# Designing a minibinder against a HicB family antitoxin

The target is a HicB family antitoxin from a type II toxin-antitoxin system of Mesorhizobium.

Target sequence: MAGYRINVEPDDNGTLLITCPQLPIVVTFAEDEQGVRQHAVDAIETALASMIDDGEDVPRPDGQPGLVIDLPALTWLKLNLYWSLRDADITRAELARRLDWKRESVDRLFRLDHRSRLEQLEAAFSALGRTVEVDIRVAA

The starting binder has 70 residues and two helices: NLKELKRALEFLEKQLNYLQKRIKEAEDDDDDDDDDDDDDEEYKEGLRHRYKQAKKAYKKFEKRFEKAKQ

Structure prediction before any mutation:
Amino acid sequence: MAGYRINVEPDDNGTLLITCPQLPIVVTFAEDEQGVRQHAVDAIETALASMIDDGEDVPRPDGQPGLVIDLPALTWLKLNLYWSLRDADITRAELARRLDWKRESVDRLFRLDHRSRLEQLEAAFSALGRTVEVDIRVAA
Amino acid sequence: NLKELKRALEFLEKQLNYLQKRIKEAEDDDDDDDDDDDDDEEYKEGLRHRYKQAKKAYKKFEKRFEKAKQ
Repeated sequence: MAGYRINVEPDDNGTLLITCPQLPIVVTFAEDEQGVRQHAVDAIETALASMIDDGEDVPRPDGQPGLVIDLPALTWLKLNLYWSLRDADITRAELARRLDWKRESVDRLFRLDHRSRLEQLEAAFSALGRTVEVDIRVAA
Repeated sequence: NLKELKRALEFLEKQLNYLQKRIKEAEDDDDDDDDDDDDDEEYKEGLRHRYKQAKKAYKKFEKRFEKAKQ
């Protein structure tokens, strides 16, 4: 599961209020059901980016049943890199040293808006003793 | 409900403040990087898009909050 549960509730105007139980800062809306996924992803990514910037723990999806919005694959990879770095108790400076990269190049891996190359993400995971495995599933 | 609307506005304000800060930092920090030539524009545009969406949400809930206050 590569995403967080959301709550979607009709409001007074016929638009849809979107919240996320595990990420309380996530509040947004959609005009109709077609817009729910994208607006939820935008708000969730903003919340995650803020938490990562502040060095906060990011809750892993709790596996509770509900409407789960899968994150874009790049976002999911960067989030897993963040968890992997924290699990290893390794600083970004140490990771930069292992990779022989500028510190800023490592920092960009943790900016969810930055379109990091897959090659760089794989190298970073490898430096933490991890391997990326891809699993493709039928949608819905 | 006024309490829920007020809480939503507070959260949206936090989102807007964060995004505004990040946009400002991106515009001021125009340093060269090995892997970011064209990526700087996409990065900034992504931040602006999210700011726009959060601003729309804020204005929508602000309007409802004022209406609910009467």

The site on the target spans a strand surface (Leu17, Val27, Phe29), the adjoining loop (Pro24, Ile25) and a helix face (Asp42, Thr46, Ala49, Ser50, Asp53), with further charged residues at its edges.

All structures here, and all verdicts on binding, come from computation rather than experiment. Each round makes substitutions in the best binder so far, called the reference, and they carry forward only if the variant replaces it.

## Round 1: Asp35 to Ile and Arg50 to Glu

Binder Asp35, in a loop, grazes target Arg108 and Arg117, while Arg50, in helix 2, forms salt bridges with target Glu45 and Asp113. The pair scores below the reference. The binder shifts, Ile35 only brushes target Arg115, and Glu50 lies against target Gln38, near Asp42. Charge repulsion is plausible, though neither substitution is isolated.

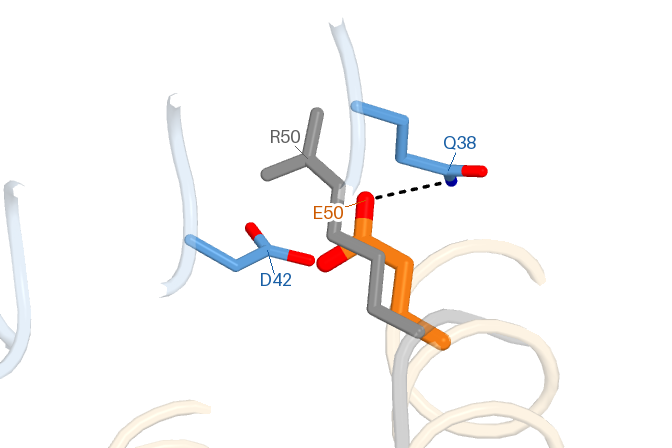
Arg50 to Glu near target Gln38 and Asp42, with the old binder overlaid on the new pose (old side chain gray, new orange, target blue). Dashes in these pictures mark polar contacts in a single prediction; some don't hold up in repeat predictions, and the text doesn't count them.

## Round 2: Phe11 to Tyr and Ala57 to Phe

Phe11, in helix 1, rests against target Pro24, Ile25 and Val27; Ala57, in helix 2, meets target Phe29. Predicted affinity is far lower. The binder cannot be placed reliably, so contacts offer no explanation.

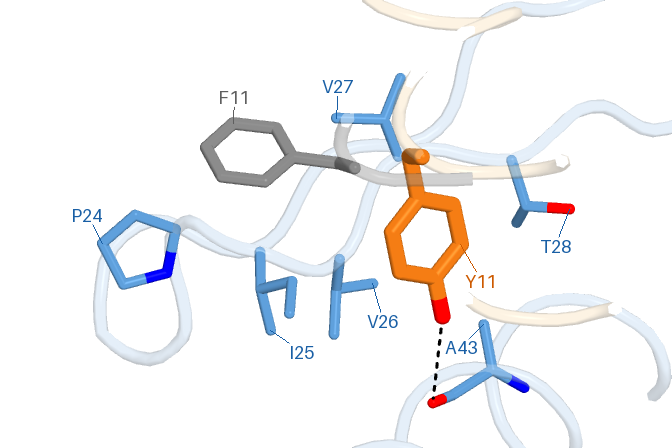
Phe11 to Tyr, with target Pro24, Ile25 and Val27.

## Round 3: Tyr18 to Ala

Tyr18, in helix 1, covers target Ala49, Ser50 and Asp53, hydrogen bonding to Asp53 and the Ala49 backbone. Alanine ranks lower. Its complex is too uncertain to interpret, but a methyl group probably leaves this helix face uncovered.

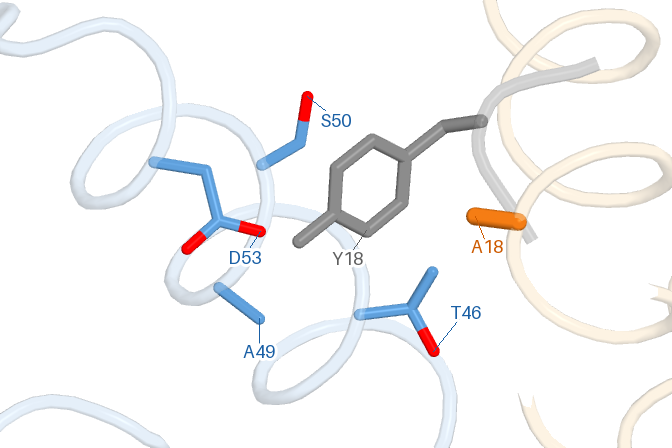
Tyr18 to Ala, with target Ala49, Ser50 and Asp53.

## Round 4: Phe11 to Tyr

Phe11, which touches target Pro24, Ile25 and Val27, now changes alone. The variant scores level with the reference. Tyrosine keeps those contacts, which suggests that round 2's drop comes from Phe57 or the combination.

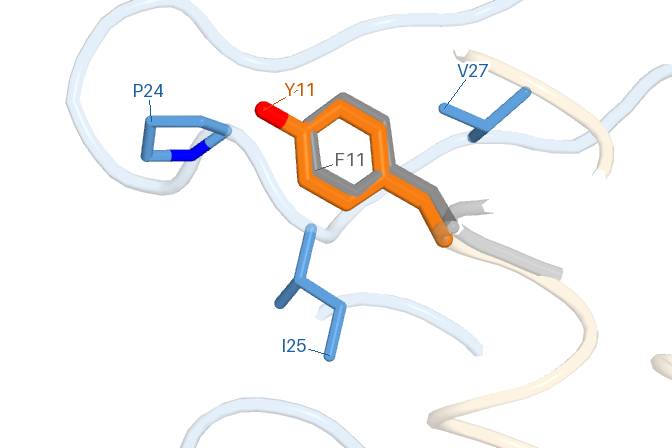
Phe11 to Tyr beside target Pro24, Ile25 and Val27.

## Round 5: Ala8 to Ser

Ala8, in helix 1, just reaches target Val27. Predicted affinity is essentially unchanged. Serine makes the same faint contact, presumably being too short to do more.

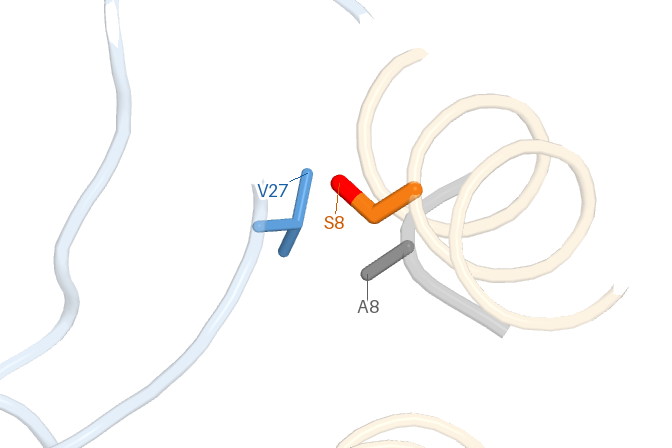
Ala8 to Ser near target Val27.

## Round 6: Ala8 to Tyr

The same alanine, at the fringe of target Val27, becomes aromatic. This substitution is expected to enhance affinity, and the variant becomes the reference. Tyr8 lies across target Leu17 and Val27, probably burying hydrophobic surface that the small residues cannot reach.

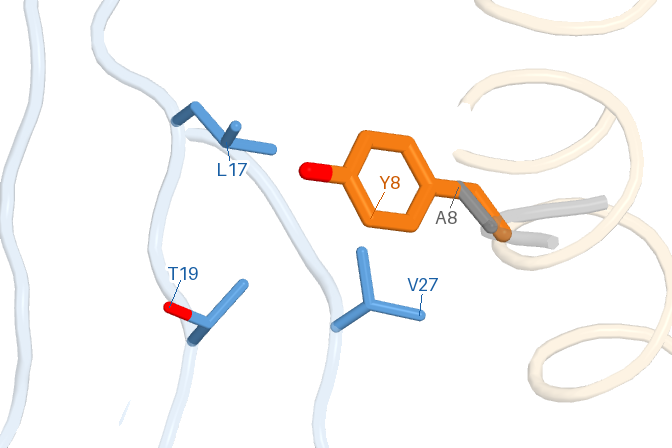
Ala8 to Tyr, with target Leu17, Thr19 and Val27.

## Round 7: Tyr18 to Met

Tyr18 spans target Ala49, Ser50 and Asp53. Methionine scores below the reference. Only the Ser50 contact survives, suggesting that a slim, flexible chain covers less than a ring.

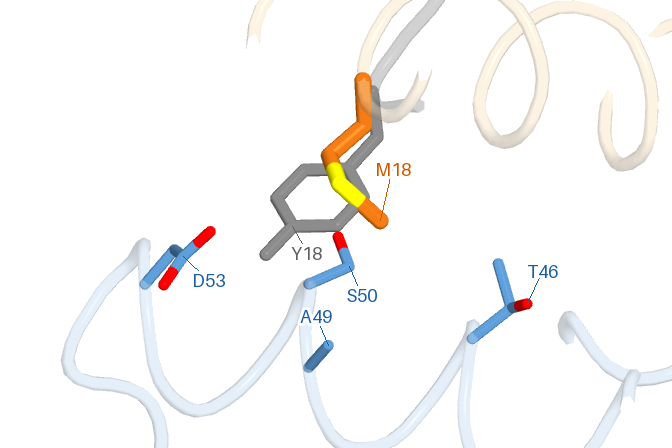
Tyr18 to Met, with target Ala49, Ser50 and Asp53.

## Round 8: Gln15 to Glu

Gln15, in helix 1, touches target Ile25 and Thr46 and hydrogen bonds to the Ile25 backbone. The substitution is expected to reduce affinity. The binder moves, and Glu15 keeps only Thr46. A negative charge probably sits poorly among backbone carbonyls and nonpolar side chains.

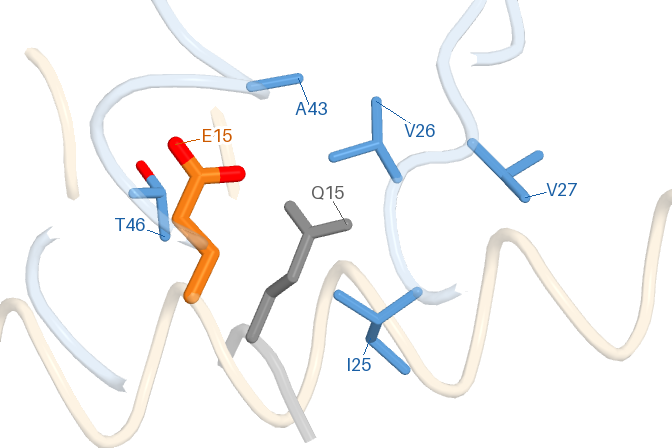
Gln15 to Glu, with target Ile25, Val27 and Thr46.

## Round 9: Leu19 to Gln

Leu19, in helix 1, leans on target Thr46. Glutamine ranks about the same. It keeps that contact and adds a hydrogen bond to Thr46, a gain perhaps offset by contacts lost elsewhere.

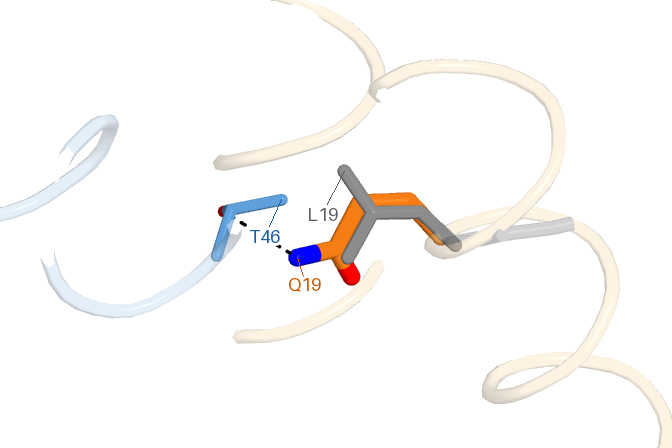
Leu19 to Gln beside target Thr46.

## Round 10: Arg64 to Val

Arg64, in helix 2, forms salt bridges with target Asp11 and Asp12. With valine, predicted affinity is lower. Val64 merely skims target Asn13, and binder Lys60 also loses its bridge to Asp12. This acidic edge appears to favor a long, positive side chain.

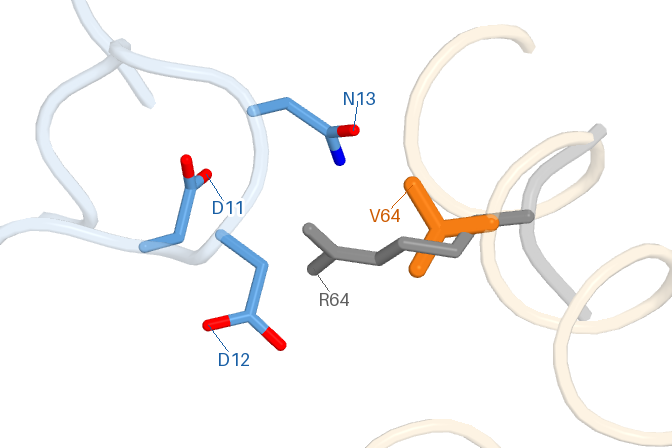
Arg64 to Val, with target Asp11, Asp12 and Asn13.

## Round 11: Leu12 to Ala

Leu12, in helix 1, contacts target Val27. The variant ranks alongside the reference. Ala12 makes no consistent contact, so the leucine seems dispensable, perhaps because binder Tyr8 and Phe11 also cover Val27.

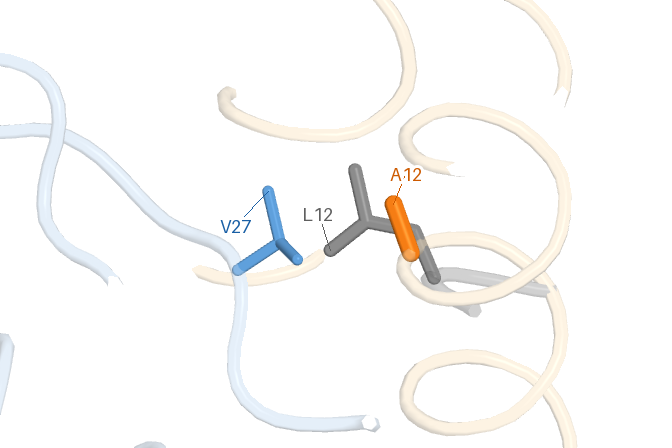
Leu12 to Ala near target Val27.

## Round 12: Tyr18 to Leu

The Tyr18 ring sits over target Ala49, Ser50 and Asp53. Leucine ranks lower. It retains Ala49 and Ser50 but misses Asp53, so hydrophobicity alone seems insufficient here.

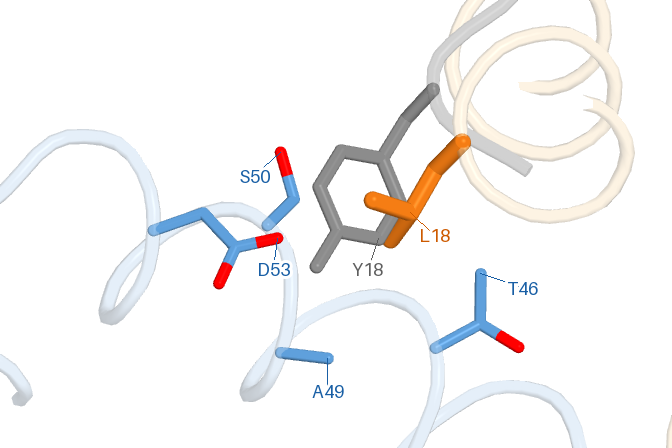
Tyr18 to Leu, with target Ala49, Ser50 and Asp53.

## Round 13: Leu19 to His and Arg50 to Gln

Leu19 touches target Thr46, while Arg50 lies along target Asp42 and pairs with Glu45 and Asp113. Together the substitutions score below the reference. The binder docks differently, with His19 against target Asp42 and Gln50 scarcely reaching Gln38 and Asp42. Either substitution could be responsible.

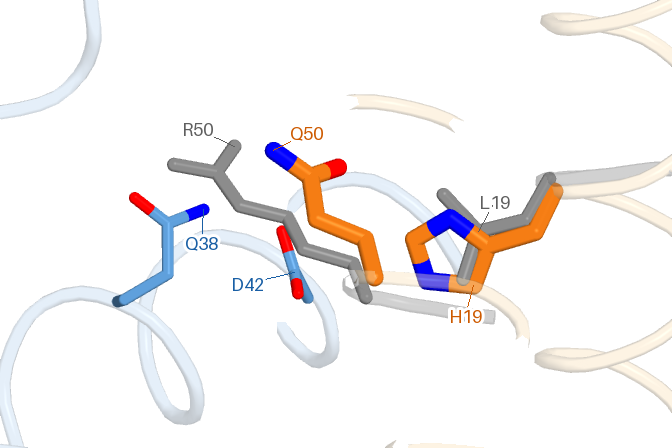
Arg50 to Gln and Leu19 to His near target Gln38 and Asp42, with the old binder overlaid on the new pose.

## Round 14: Leu19 to Met and Tyr43 to Phe

Leu19 meets target Thr46, and Tyr43, in helix 2, meets target Arg111, Asp113 and His114. Predicted affinity holds steady. Met19 keeps Thr46, while Phe43 keeps only Asp113. New salt bridges elsewhere, including binder Arg22 to target Asp113, may compensate.

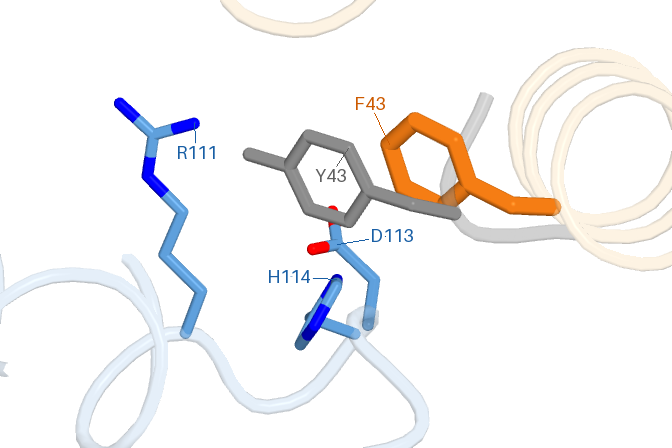
Tyr43 to Phe, with target Arg111, Asp113 and His114.

## Round 15: Tyr18 to Lys

Tyr18 lies on target Ala49, Ser50 and Asp53. Lysine scores far below the reference. It hydrogen bonds to target Ser50 and forms a salt bridge with Asp54, but these apparently cannot replace the ring's broad contact.

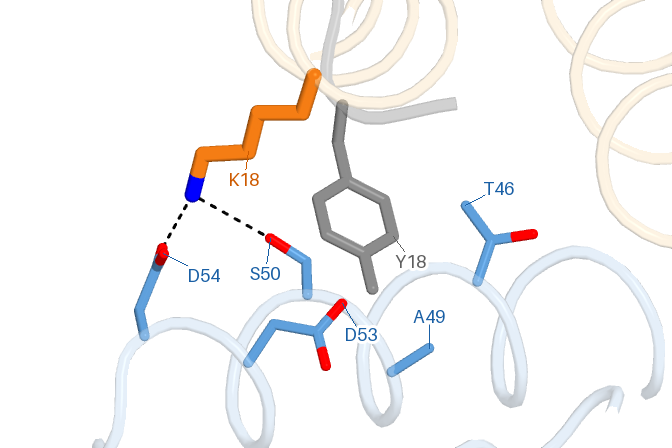
Tyr18 to Lys, with target Ser50, Asp53 and Asp54.

## Round 16: Tyr18 to Phe

This substitution removes the hydroxyl that links Tyr18 to the backbone of target Ala49. Predicted affinity is higher, making this the new reference. Phe18 still covers target Ala49, Ser50 and Asp53. The ring seems to be what matters, and the hydroxyl may cost more to strip of water than its hydrogen bond repays.

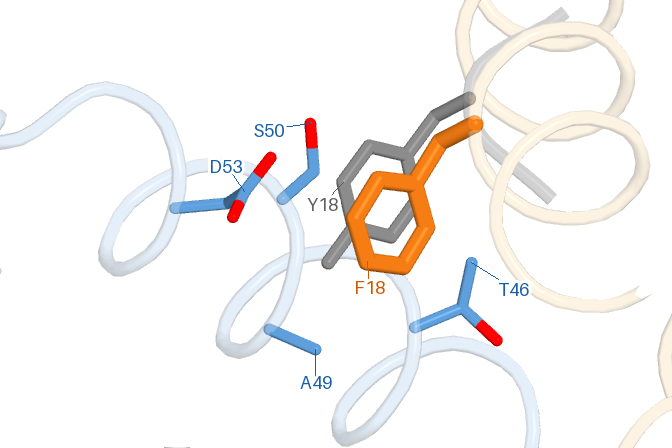
Tyr18 to Phe, with target Ala49, Ser50 and Asp53.

## Round 17: Phe11 to Gly and Arg50 to Leu

Phe11 contacts target Pro24, Ile25 and Val27, and Arg50 now pairs with target Asp42 and Glu45. The variant scores above the reference and replaces it. Gly11 hardly touches the target, and Leu50 rests on Asp42 without salt bridges. Elsewhere, binder Tyr8 gains target Thr19 and binder Phe61 gains target Phe29. The helices may settle better, but the contacts do not clearly explain the gain, and neither substitution can be credited alone.

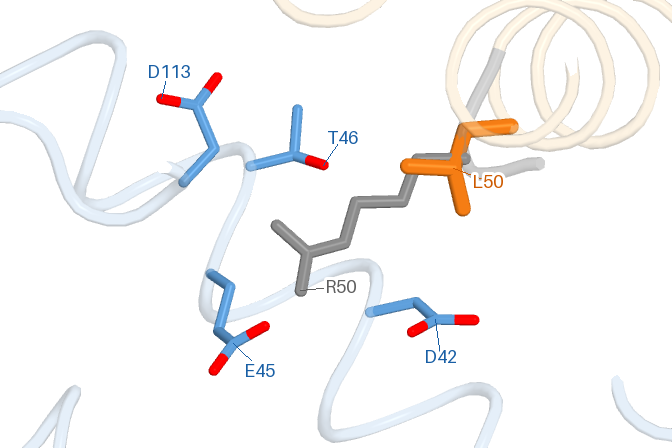
Arg50 to Leu, with target Asp42, Glu45 and Thr46.

## Round 18: Gln15 to Ile

Gln15 touches target Thr46 and hydrogen bonds to the backbone of Ile25 and Val27. Isoleucine ties with the reference. It nestles against target Ile25, Thr46 and Ala47, so nonpolar contact can apparently stand in for those hydrogen bonds.

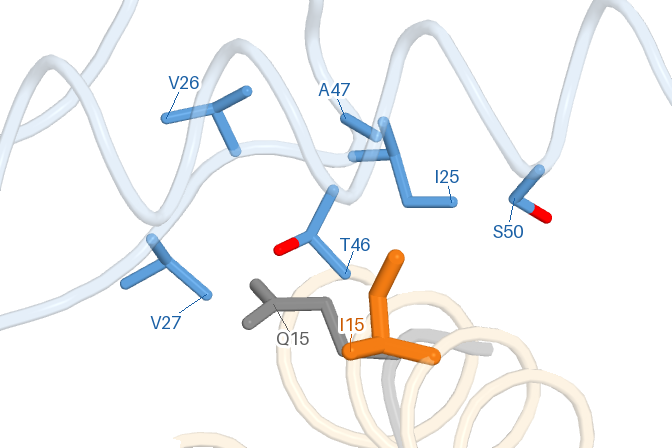
Gln15 to Ile, with target Ile25, Thr46 and Ala47.

## Round 19: Leu47 to Tyr and Leu50 to Arg

In helix 2, Leu47 has no persistent target contact and Leu50 touches target Asp42. The pair leaves predicted affinity about the same. Tyr47 reaches target Asp113, while Arg50 regains its salt bridges to Asp42 and Glu45 and hydrogen bonds to Thr46. These additions bring no net benefit, possibly because others are lost, including binder Phe61 against target Phe29.

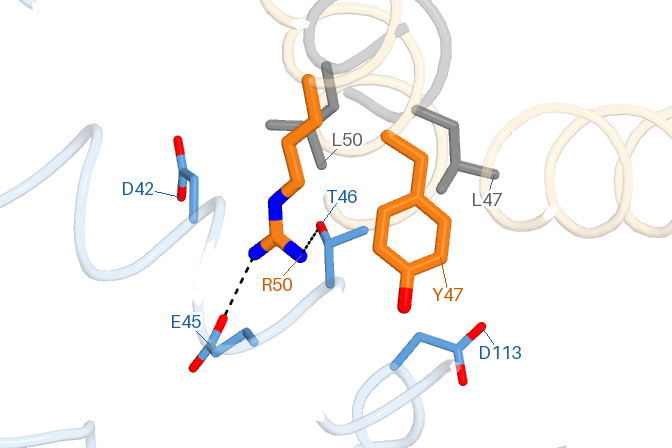
Leu50 to Arg and Leu47 to Tyr, with target Asp42, Glu45, Thr46 and Asp113.

## The final design

The best design, from round 17, carries Tyr8, Gly11, Phe18 and Leu50. It ranks far above the start, with a confidently predicted interface.

Final sequence: NLKELKRYLEGLEKQLNFLQKRIKEAEDDDDDDDDDDDDDEEYKEGLRHLYKQAKKAYKKFEKRFEKAKQ

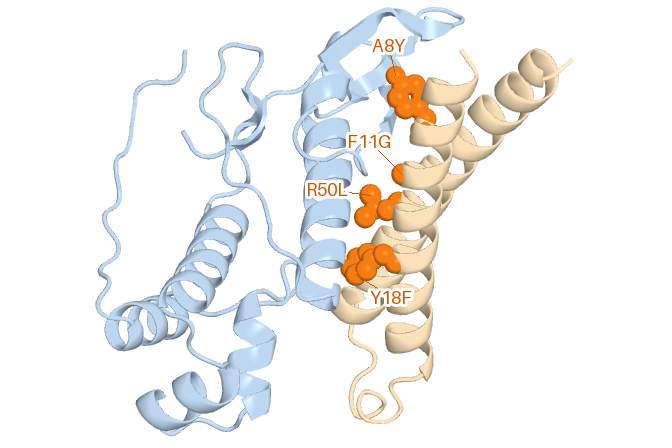
The final complex, with the target pale blue, the binder pale orange and side chains that differ from the start as orange spheres.

## What the target wants from a binder

The predictions favor aromatic rings at binder positions 8 and 18: tyrosine over target Leu17, Thr19 and Val27, and phenylalanine over target Ala49, Ser50 and Asp53. Between them, position 15 suits an uncharged residue, either glutamine or isoleucine. They also favor arginine at position 64, facing target Asp11 and Asp12. Binder Phe61 against target Leu17 and Phe29, and binder Arg22 paired with target Asp53 and Asp113, contribute modelled contacts but remain untested.

Other binder positions are more tolerant. Position 12 accepts alanine, position 19 glutamine or methionine, and position 50 leucine or arginine. Position 11 needs no ring, at least alongside Leu50.

The predictions disfavor nonaromatic residues at position 18, especially lysine, as well as glutamate at 15 and valine at 64. Phe57, Glu50 and the His19 and Gln50 combination also warrant caution, although the evidence comes only from paired substitutions.